Reading a nanobody interface, one variant at a time

The surface this nanobody covers is a patch of helix and loop on a carph-isopro domain-containing protein from Phenylobacterium. It combines nonpolar side chains and exposed backbone with a few polar and charged groups.

Target sequence: MTTVRQIISRCGGNRVVAEWLGLDRSAVQRWGIGNRVPAKHWAALIQEAGKRGVVVTVDELLPPGVPLKPAKPSSPSKQEAA

Starting nanobody: EVQLVESGGGLVRAGGSLRLSCAASLRAFSFSRAVFGWFRQDPGKEREFVAAIEVRFGITSYPDSVKGRFTISKDNARNAVYLQMNNLKPEDTAVYYCAVGRGFSWKAEGWDYWGQGTQVTVSS

In silico complex, binder last:
């Protein structure tokens, strides 16, 4: 399991990530301490990292224990409409 | 095994539109956990990132050269992704490739499987 500190390090550290997202370095440091990136920042983090060839996946950003598939087997369709 | 088949390429005048399709056969690879991308390539050049979509949350990414003109979308029921290309320019002329992987990368090396490509030609 990849930690948030490992993700931040892969991206170039607290300062680099903070610059990408327009945030204070202390906010990014707190993500590492708390081992959680707020969901509102996932898209921008993934996008900015991807521009630089750094892969950050949604699976790595999910809190531990969060289901990765539809909540129920009751519908043949996924949670998204066709 | 993963197979990707692009379609929808062709000849179009500048200012026109095309819609590319990428049909995926992902027997060992979950569509809902995939990231799909489109790249394009001129002969003798490196593949250039055009668009990506992370399927589960719908997160997309585009370079400035196509932002606002190109839209990537998905169809979970058909295991397909599409690239709507509007206001096409002669410089958009290229072979367009569909790719799939586990995460976003604007670099071609970050992608696991590739289609065979479809030609798009934009005339003046």
């Amino acid at each position: 399991m990849t930690t948030v500190r490992q993700i931040i390090s892969r991206c170039g550290g607290n300062r680099v990530v903070a610059e990408w997202l327009g945030l204070d370095r202390s906010a990014v440091q707190r993500w590492g301490i708390g081992n959680r990136v707020p969901a509102k920042h996932w898209a921008a983090l993934i996008q900015e990292a991807g521009k630089r060839g750094v892969v950050v996946t949604v699976d790595e950003l999910l809190p531990p224990g969060v289901p990765l598939k539809p909540a129920k087997p009751s519908s043949p369709s996924k949670q998204e409409a066709a | 095994e993963v197979q990707l088949v692009e379609s929808g390429g062709g000849l179009v005048r500048a200012g026109g539109s095309l819609r590319l399709s990428c049909a995926a056969s992902l027997r060992a690879f979950s569509f809902s956990r995939a990231v799909f991308g489109w790249f394009r390539q001129d002969p003798g050049k490196e593949r250039e990132f055009v668009a990506a979509i992370e399927v589960r949350f719908g997160i997309t990414s585009y370079p400035d050269s196509v932002k606002g003109r190109f839209t990537i979308s998905k169809d979970n029921a058909r295991n397909a992704v599409y690239l709507q290309m509007n206001n096409l320019k002669p410089e958009d002329t290229a072979v367009y490739y569909c790719a799939v992987g586990r995460g976003f990368s604007w670099k071609a090396e970050g992608w696991d499987y590739w289609g065979q490509g479809t030609q798009v030609t934009v005339s003046s």

Numbering runs sequentially along each chain, with no antibody scheme. All structures, and all verdicts on binding, come from computation rather than measurement. Every substitution is in the binder, and each variant is built on and compared with the working design, the best so far.

I59, in CDR2, packs against the target's helical A43 and Q47. Would I59->K likely compromise the binder's hold?

Result: Yes, the predicted hold is much weaker, and I59 stays. No reliable pose emerges. Lysine probably puts a charge where the helix favors a nonpolar partner.

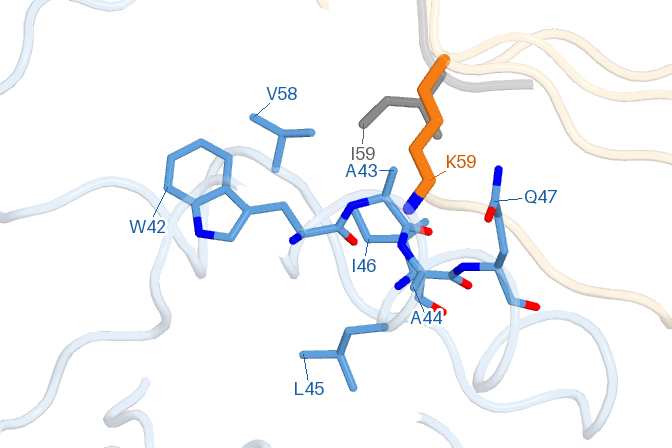
I59->K near target A43 and Q47, with the old side chain gray, the new one orange and target residues blue. Each close-up shows one of several predicted models, with close polar atoms joined by dashes; the discussion ignores those that don't recur across predictions.

F57, also in CDR2, rests on the target's V58. Is the F57->L variant predicted to bind more strongly?

Result: Yes, it appears to, and it becomes the working design. L57 touches the target's W42 and L68 as well as V58, and the binder's R56 gains packing on V58 and L68. The smaller, branched side chain seems to let the loop settle into this hydrophobic cluster.

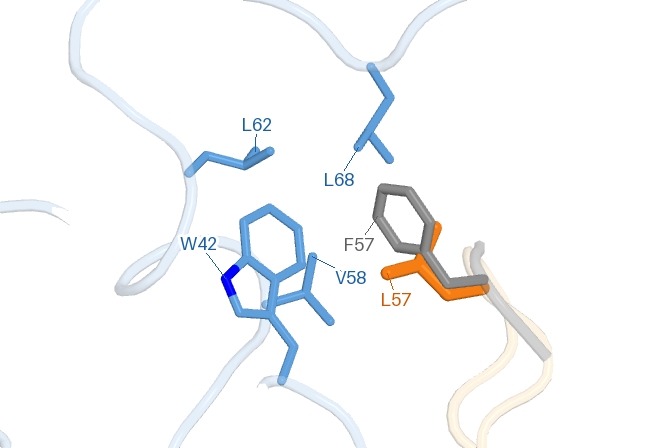
F57->L among target W42, V58, L62 and L68.

K107, in CDR3, lies against the target's loop residue G53. Any binding penalty from K107->P?

Result: Yes, a large predicted penalty. The binder adopts a different pose, with no lasting target contact at P107. Proline lacks lysine's reach and restricts the backbone, which may distort CDR3.

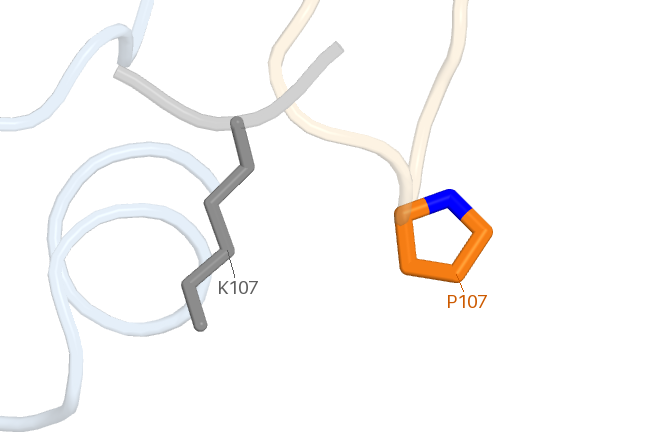
K107->P, with no target residue near enough to draw.

S61, in CDR2, only grazes the target's Q47. Does S61->R weaken the interaction?

Result: Yes, the modelled interaction weakens sharply. The binder has no dependable placement. A long, charged arginine may not fit beside the helix where serine does.

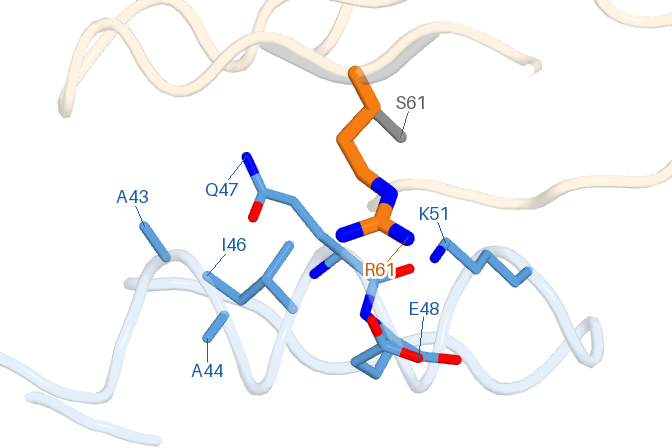
S61->R near target Q47, E48 and K51.

L57 packs on the target's W42, V58 and L68, while G103, in CDR3, brushes its V55 and T57. Could you tell me whether L57->F + G103->E improves affinity?

Result: No, predicted affinity drops steeply, and the pose becomes uncertain. Phenylalanine undoes the earlier gain, but the starting design accommodates it. That casts suspicion on the glutamate, although this pair does not isolate it.

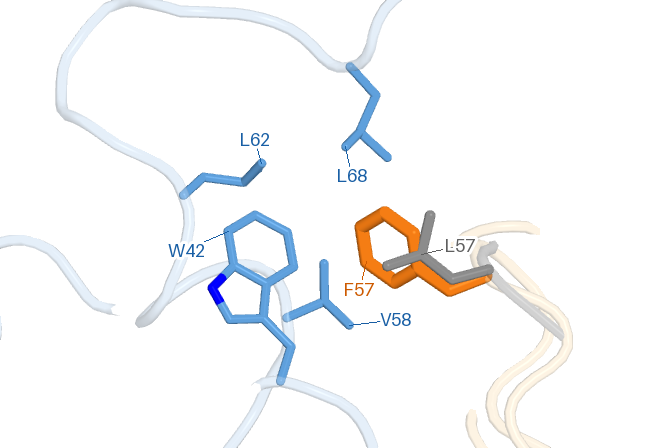
L57->F among target W42, V58, L62 and L68.

E54, in CDR2, packs on the target's V58, and G103 sits lightly by its V55 and T57. Suppose you might order E54->S + G103->F: does it bind better or worse than the working design?

Result: Far worse, by prediction, with no convincing pose. Serine may lose the reach to V58, and phenylalanine may crowd the space at glycine. Either could be responsible.

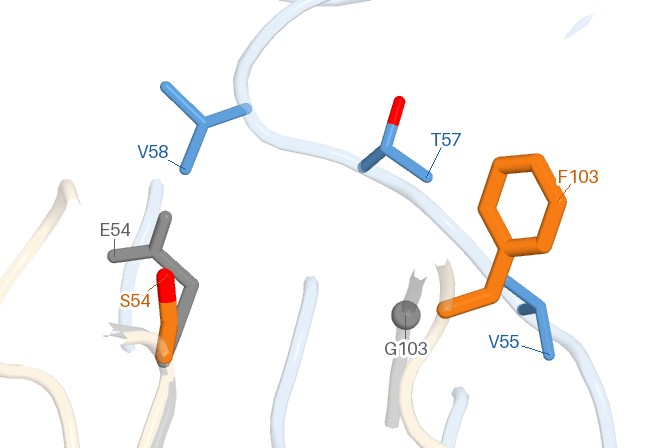
E54->S + G103->F near target V55, T57 and V58.

F104, in CDR3, lies on the target's helix at I46 and G50. Would F104->W likely compromise the hold?

Result: Yes, the expected hold is far weaker. W104 still touches both residues and adds the target's Q47, so the contacts do not explain the loss. The larger ring may simply fit less comfortably.

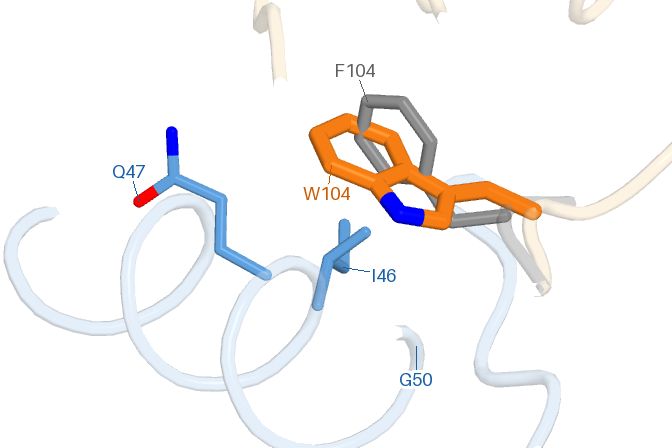
F104->W against target I46, Q47 and G50.

G103 makes only glancing contact with the target's V55 and T57. Is G103->H alone predicted to bind more strongly?

Result: No, it appears to bind much more weakly, and no trustworthy pose is found. This time position 103 is isolated. There may be little room for a side chain, or the loop may need a backbone shape that glycine adopts most easily.

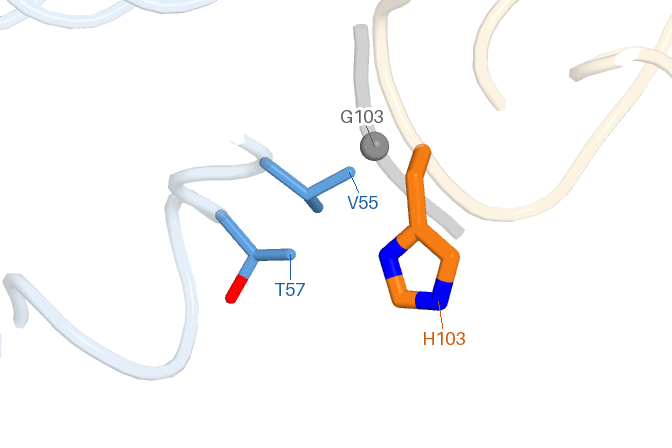
G103->H beside target V55 and T57.

T60, in CDR2, hydrogen-bonds through its backbone to the target's Q47, and G103 skims its V55 and T57. Any binding penalty from T60->N + G103->Y?

Result: Yes, a heavy computed penalty, with the pose unresolved. Asparagine could in principle keep a backbone bond, whereas tyrosine adds bulk where histidine already fares poorly. Tyrosine is the likelier cause, but neither is tested alone.

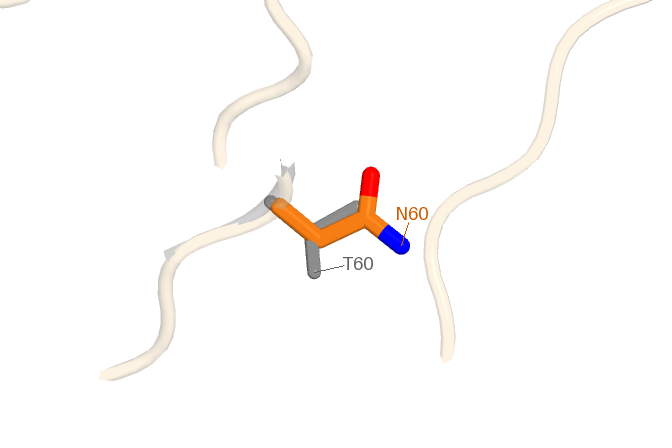
T60->N, with no target residue within drawing range.

R33, in CDR1, forms a salt bridge with the target's D59, and F104 covers its I46 and G50. Does R33->V + F104->S weaken the interaction?

Result: Yes, greatly in the prediction, leaving no reliable pose. Valine cannot pair with an aspartate, and serine offers the helix little nonpolar surface. The two effects cannot be separated.

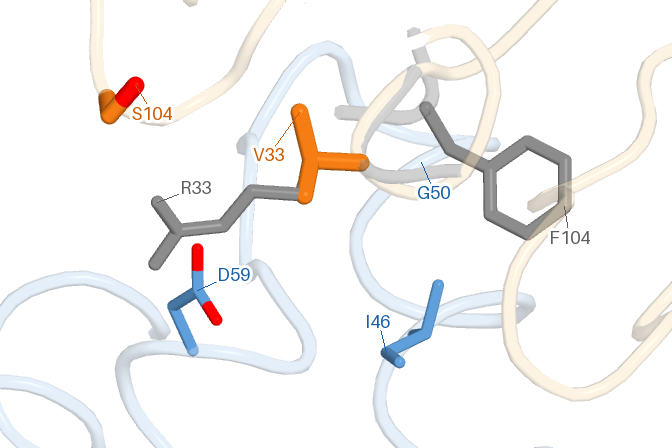
R33->V + F104->S near target I46, G50 and D59.

L57 nestles among the target's W42, V58 and L68. Can you say whether L57->D improves affinity?

Result: No, computed affinity falls a long way, and the binder cannot be placed with confidence. Aspartate is close to leucine in size, but burying its charge among hydrophobic side chains is probably costly.

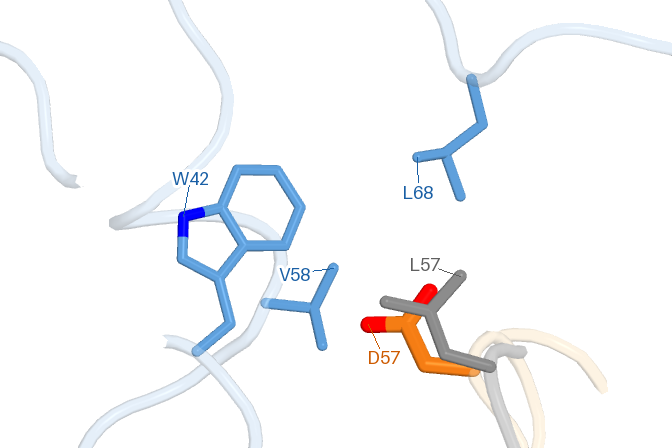
L57->D among target W42, V58 and L68.

G58, in CDR2, has no regular target contact, while F104 packs on the target's I46 and G50. Before ordering G58->D + F104->L, would you expect better or worse binding?

Result: Better; predicted binding improves, and both substitutions enter the working design. D58 likewise makes no lasting contact, and L104 keeps I46 but loses G50. Leucine may suit the helix better, or aspartate may influence the shape of CDR2. Neither can take the credit alone.

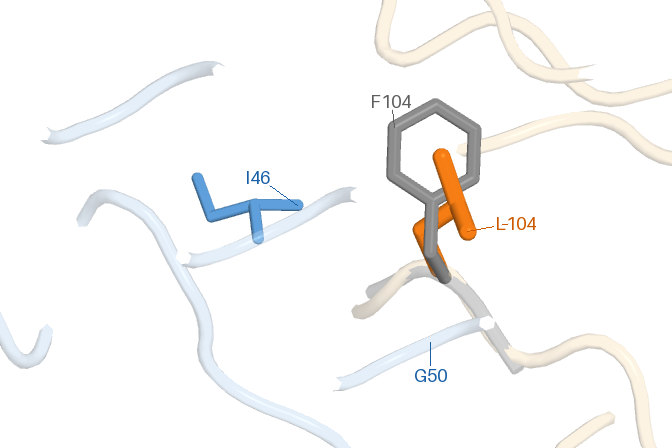
F104->L beside target I46 and G50.

G110, in CDR3, has no consistent contact with the target. Would G110->R likely compromise the hold?

Result: Yes, the modelled hold loosens severely, and the pose is uncertain. No lost contact accounts for this. Glycine may help CDR3 fold, or arginine may get in the way.

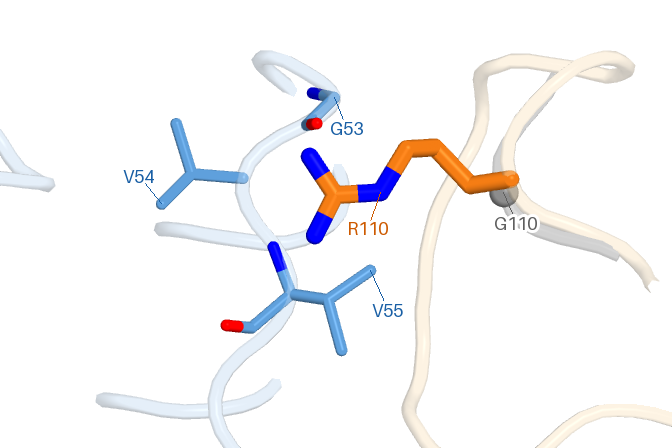
G110->R near target G53, V54 and V55.

R56, in CDR2, packs on the target's V58 and L68 and forms a salt bridge with its D59. Is R56->Y predicted to bind more strongly?

Result: No, it appears to bind far more weakly. In a shifted pose, Y56 keeps V58 and L68, reaches the target's K69 and A71, and hydrogen-bonds to the K69 backbone. These additions apparently cannot replace the charge pairing with D59.

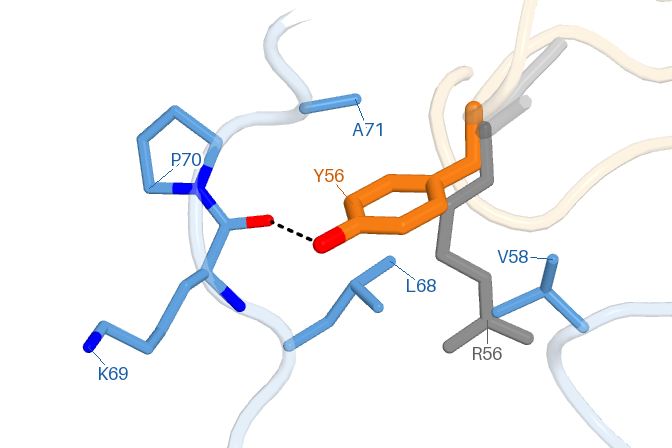
R56->Y near target V58, L68, K69 and A71.

W106, in CDR3, packs on the target's G50 and K51 and shares a backbone-to-backbone hydrogen bond with G50. Any binding penalty from W106->N?

Result: Yes, a predicted penalty, though milder than the preceding losses. N106 retains those contacts and adds hydrogen bonds to the target's backbone at K51 and G53. However, the pose shifts, bringing the binder's K67 near the like-charged target K51. That repulsion and the loss of the broad ring may outweigh the new bonds.

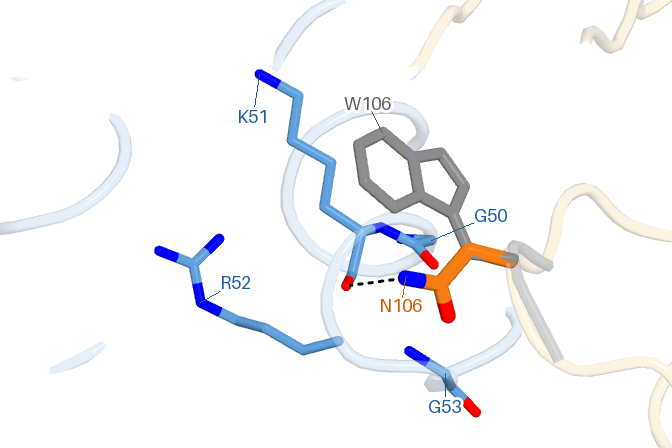
W106->N beside target G50, K51 and G53.

I59 rests on the target's A43 and Q47, and S105, in CDR3, just reaches its G50, G53 and V55. Does I59->M + S105->A weaken the interaction?

Result: Yes, the computed interaction is much weaker, with no dependable pose. Both changes look mild, but methionine lacks isoleucine's compact branching and alanine removes a hydroxyl that might support the loop. Which matters is unresolved.

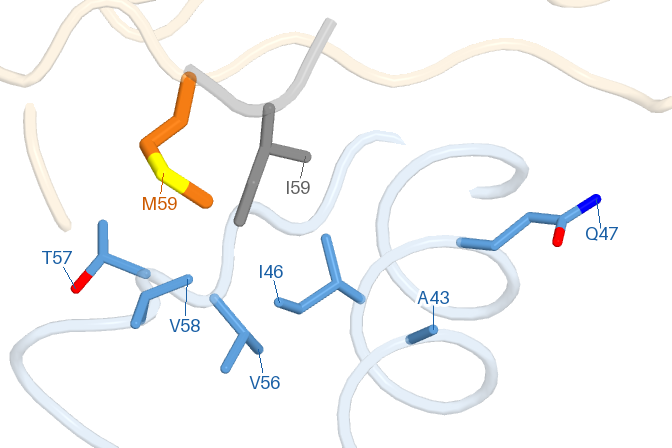
I59->M near target A43, I46 and Q47.

W111, in CDR3, makes no sustained contact with the target. Could you tell me whether W111->Y improves affinity?

Result: Yes, predicted affinity improves, and Y111 joins the working design. It makes no sustained contact either, so the interface offers no direct explanation. The smaller ring may help CDR3 sit against the rest of the nanobody.

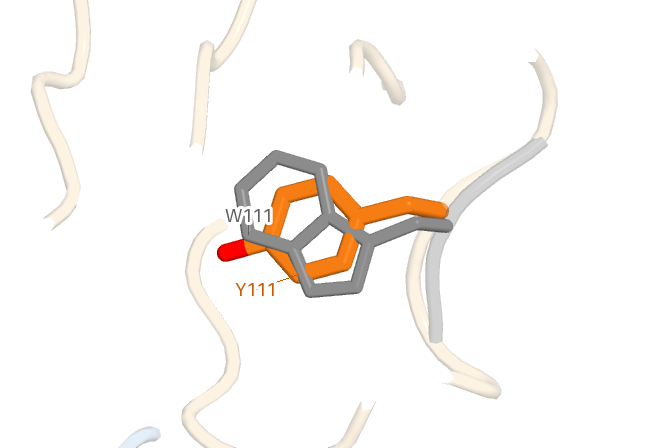
W111->Y, with no target residue close enough to show.

L57 still packs on the target's W42, V58 and L68. If you order L57->D on this updated background, should it bind better or worse than the working design?

Result: Worse; predicted binding again drops sharply, without a credible pose. The intervening substitutions do not rescue it, consistent with a hydrophobic cluster that resists a buried charge.

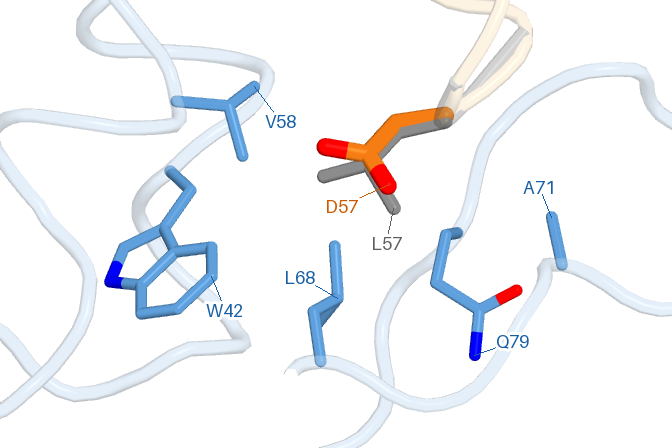
L57->D near target W42, V58, L68 and A71.

G103 remains in slight contact with the target's V55 and T57. Would G103->K likely compromise the hold?

Result: Yes, the expected hold is far weaker, and the pose is unreliable. Acidic, basic and aromatic replacements have now all appeared in poor variants, which suggests a limit of space or backbone shape more than of charge.

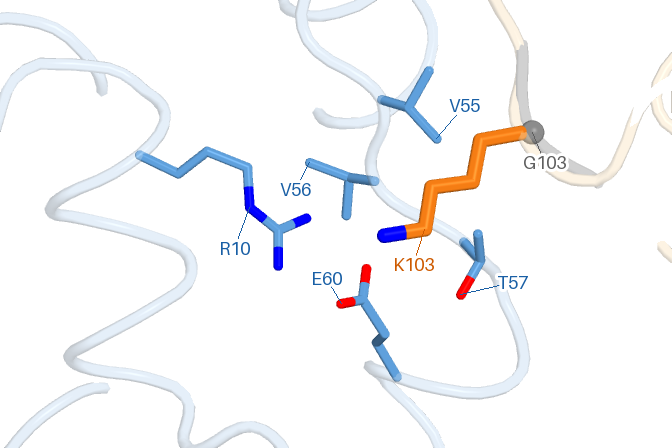
G103->K near target V55, T57 and E60.

The best design carries F57->L + G58->D + F104->L + W111->Y. It has a confidently modelled interface and is predicted to bind far better than the start.

Final nanobody: EVQLVESGGGLVRAGGSLRLSCAASLRAFSFSRAVFGWFRQDPGKEREFVAAIEVRLDITSYPDSVKGRFTISKDNARNAVYLQMNNLKPEDTAVYYCAVGRGLSWKAEGYDYWGQGTQVTVSS

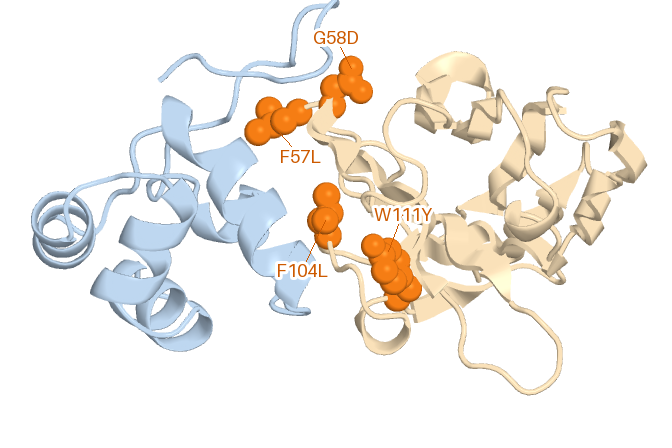
The final complex, with the target pale blue, the binder pale orange and side chains that differ from the start shown as orange spheres.

The predictions favor compact nonpolar side chains on this target's hydrophobic spots: binder L57 among W42, V58 and L68, I59 against A43 and Q47, and L104 on I46, though L104 arrives together with D58. They favor arginine at binder position 56 to pair with the target's D59. The salt bridge from binder R33 is not among the final contacts.

Around that core, the favored design keeps binder E54 on the target's V58, the broad ring of W106 over G50 and K51, and K107 against G53. Backbone hydrogen bonds link binder T60 to target Q47 and binder W106 to target G50. Away from direct contact, tyrosine is preferred to tryptophan at binder position 111.

In the binder, the predictions argue against charge at 57 or 59, extra bulk at 61 or 104, proline at 107, and large replacements for the glycines at 103 and 110. They also caution against chasing added contacts, since Y56, W104 and N106 each gain some and still lower predicted binding.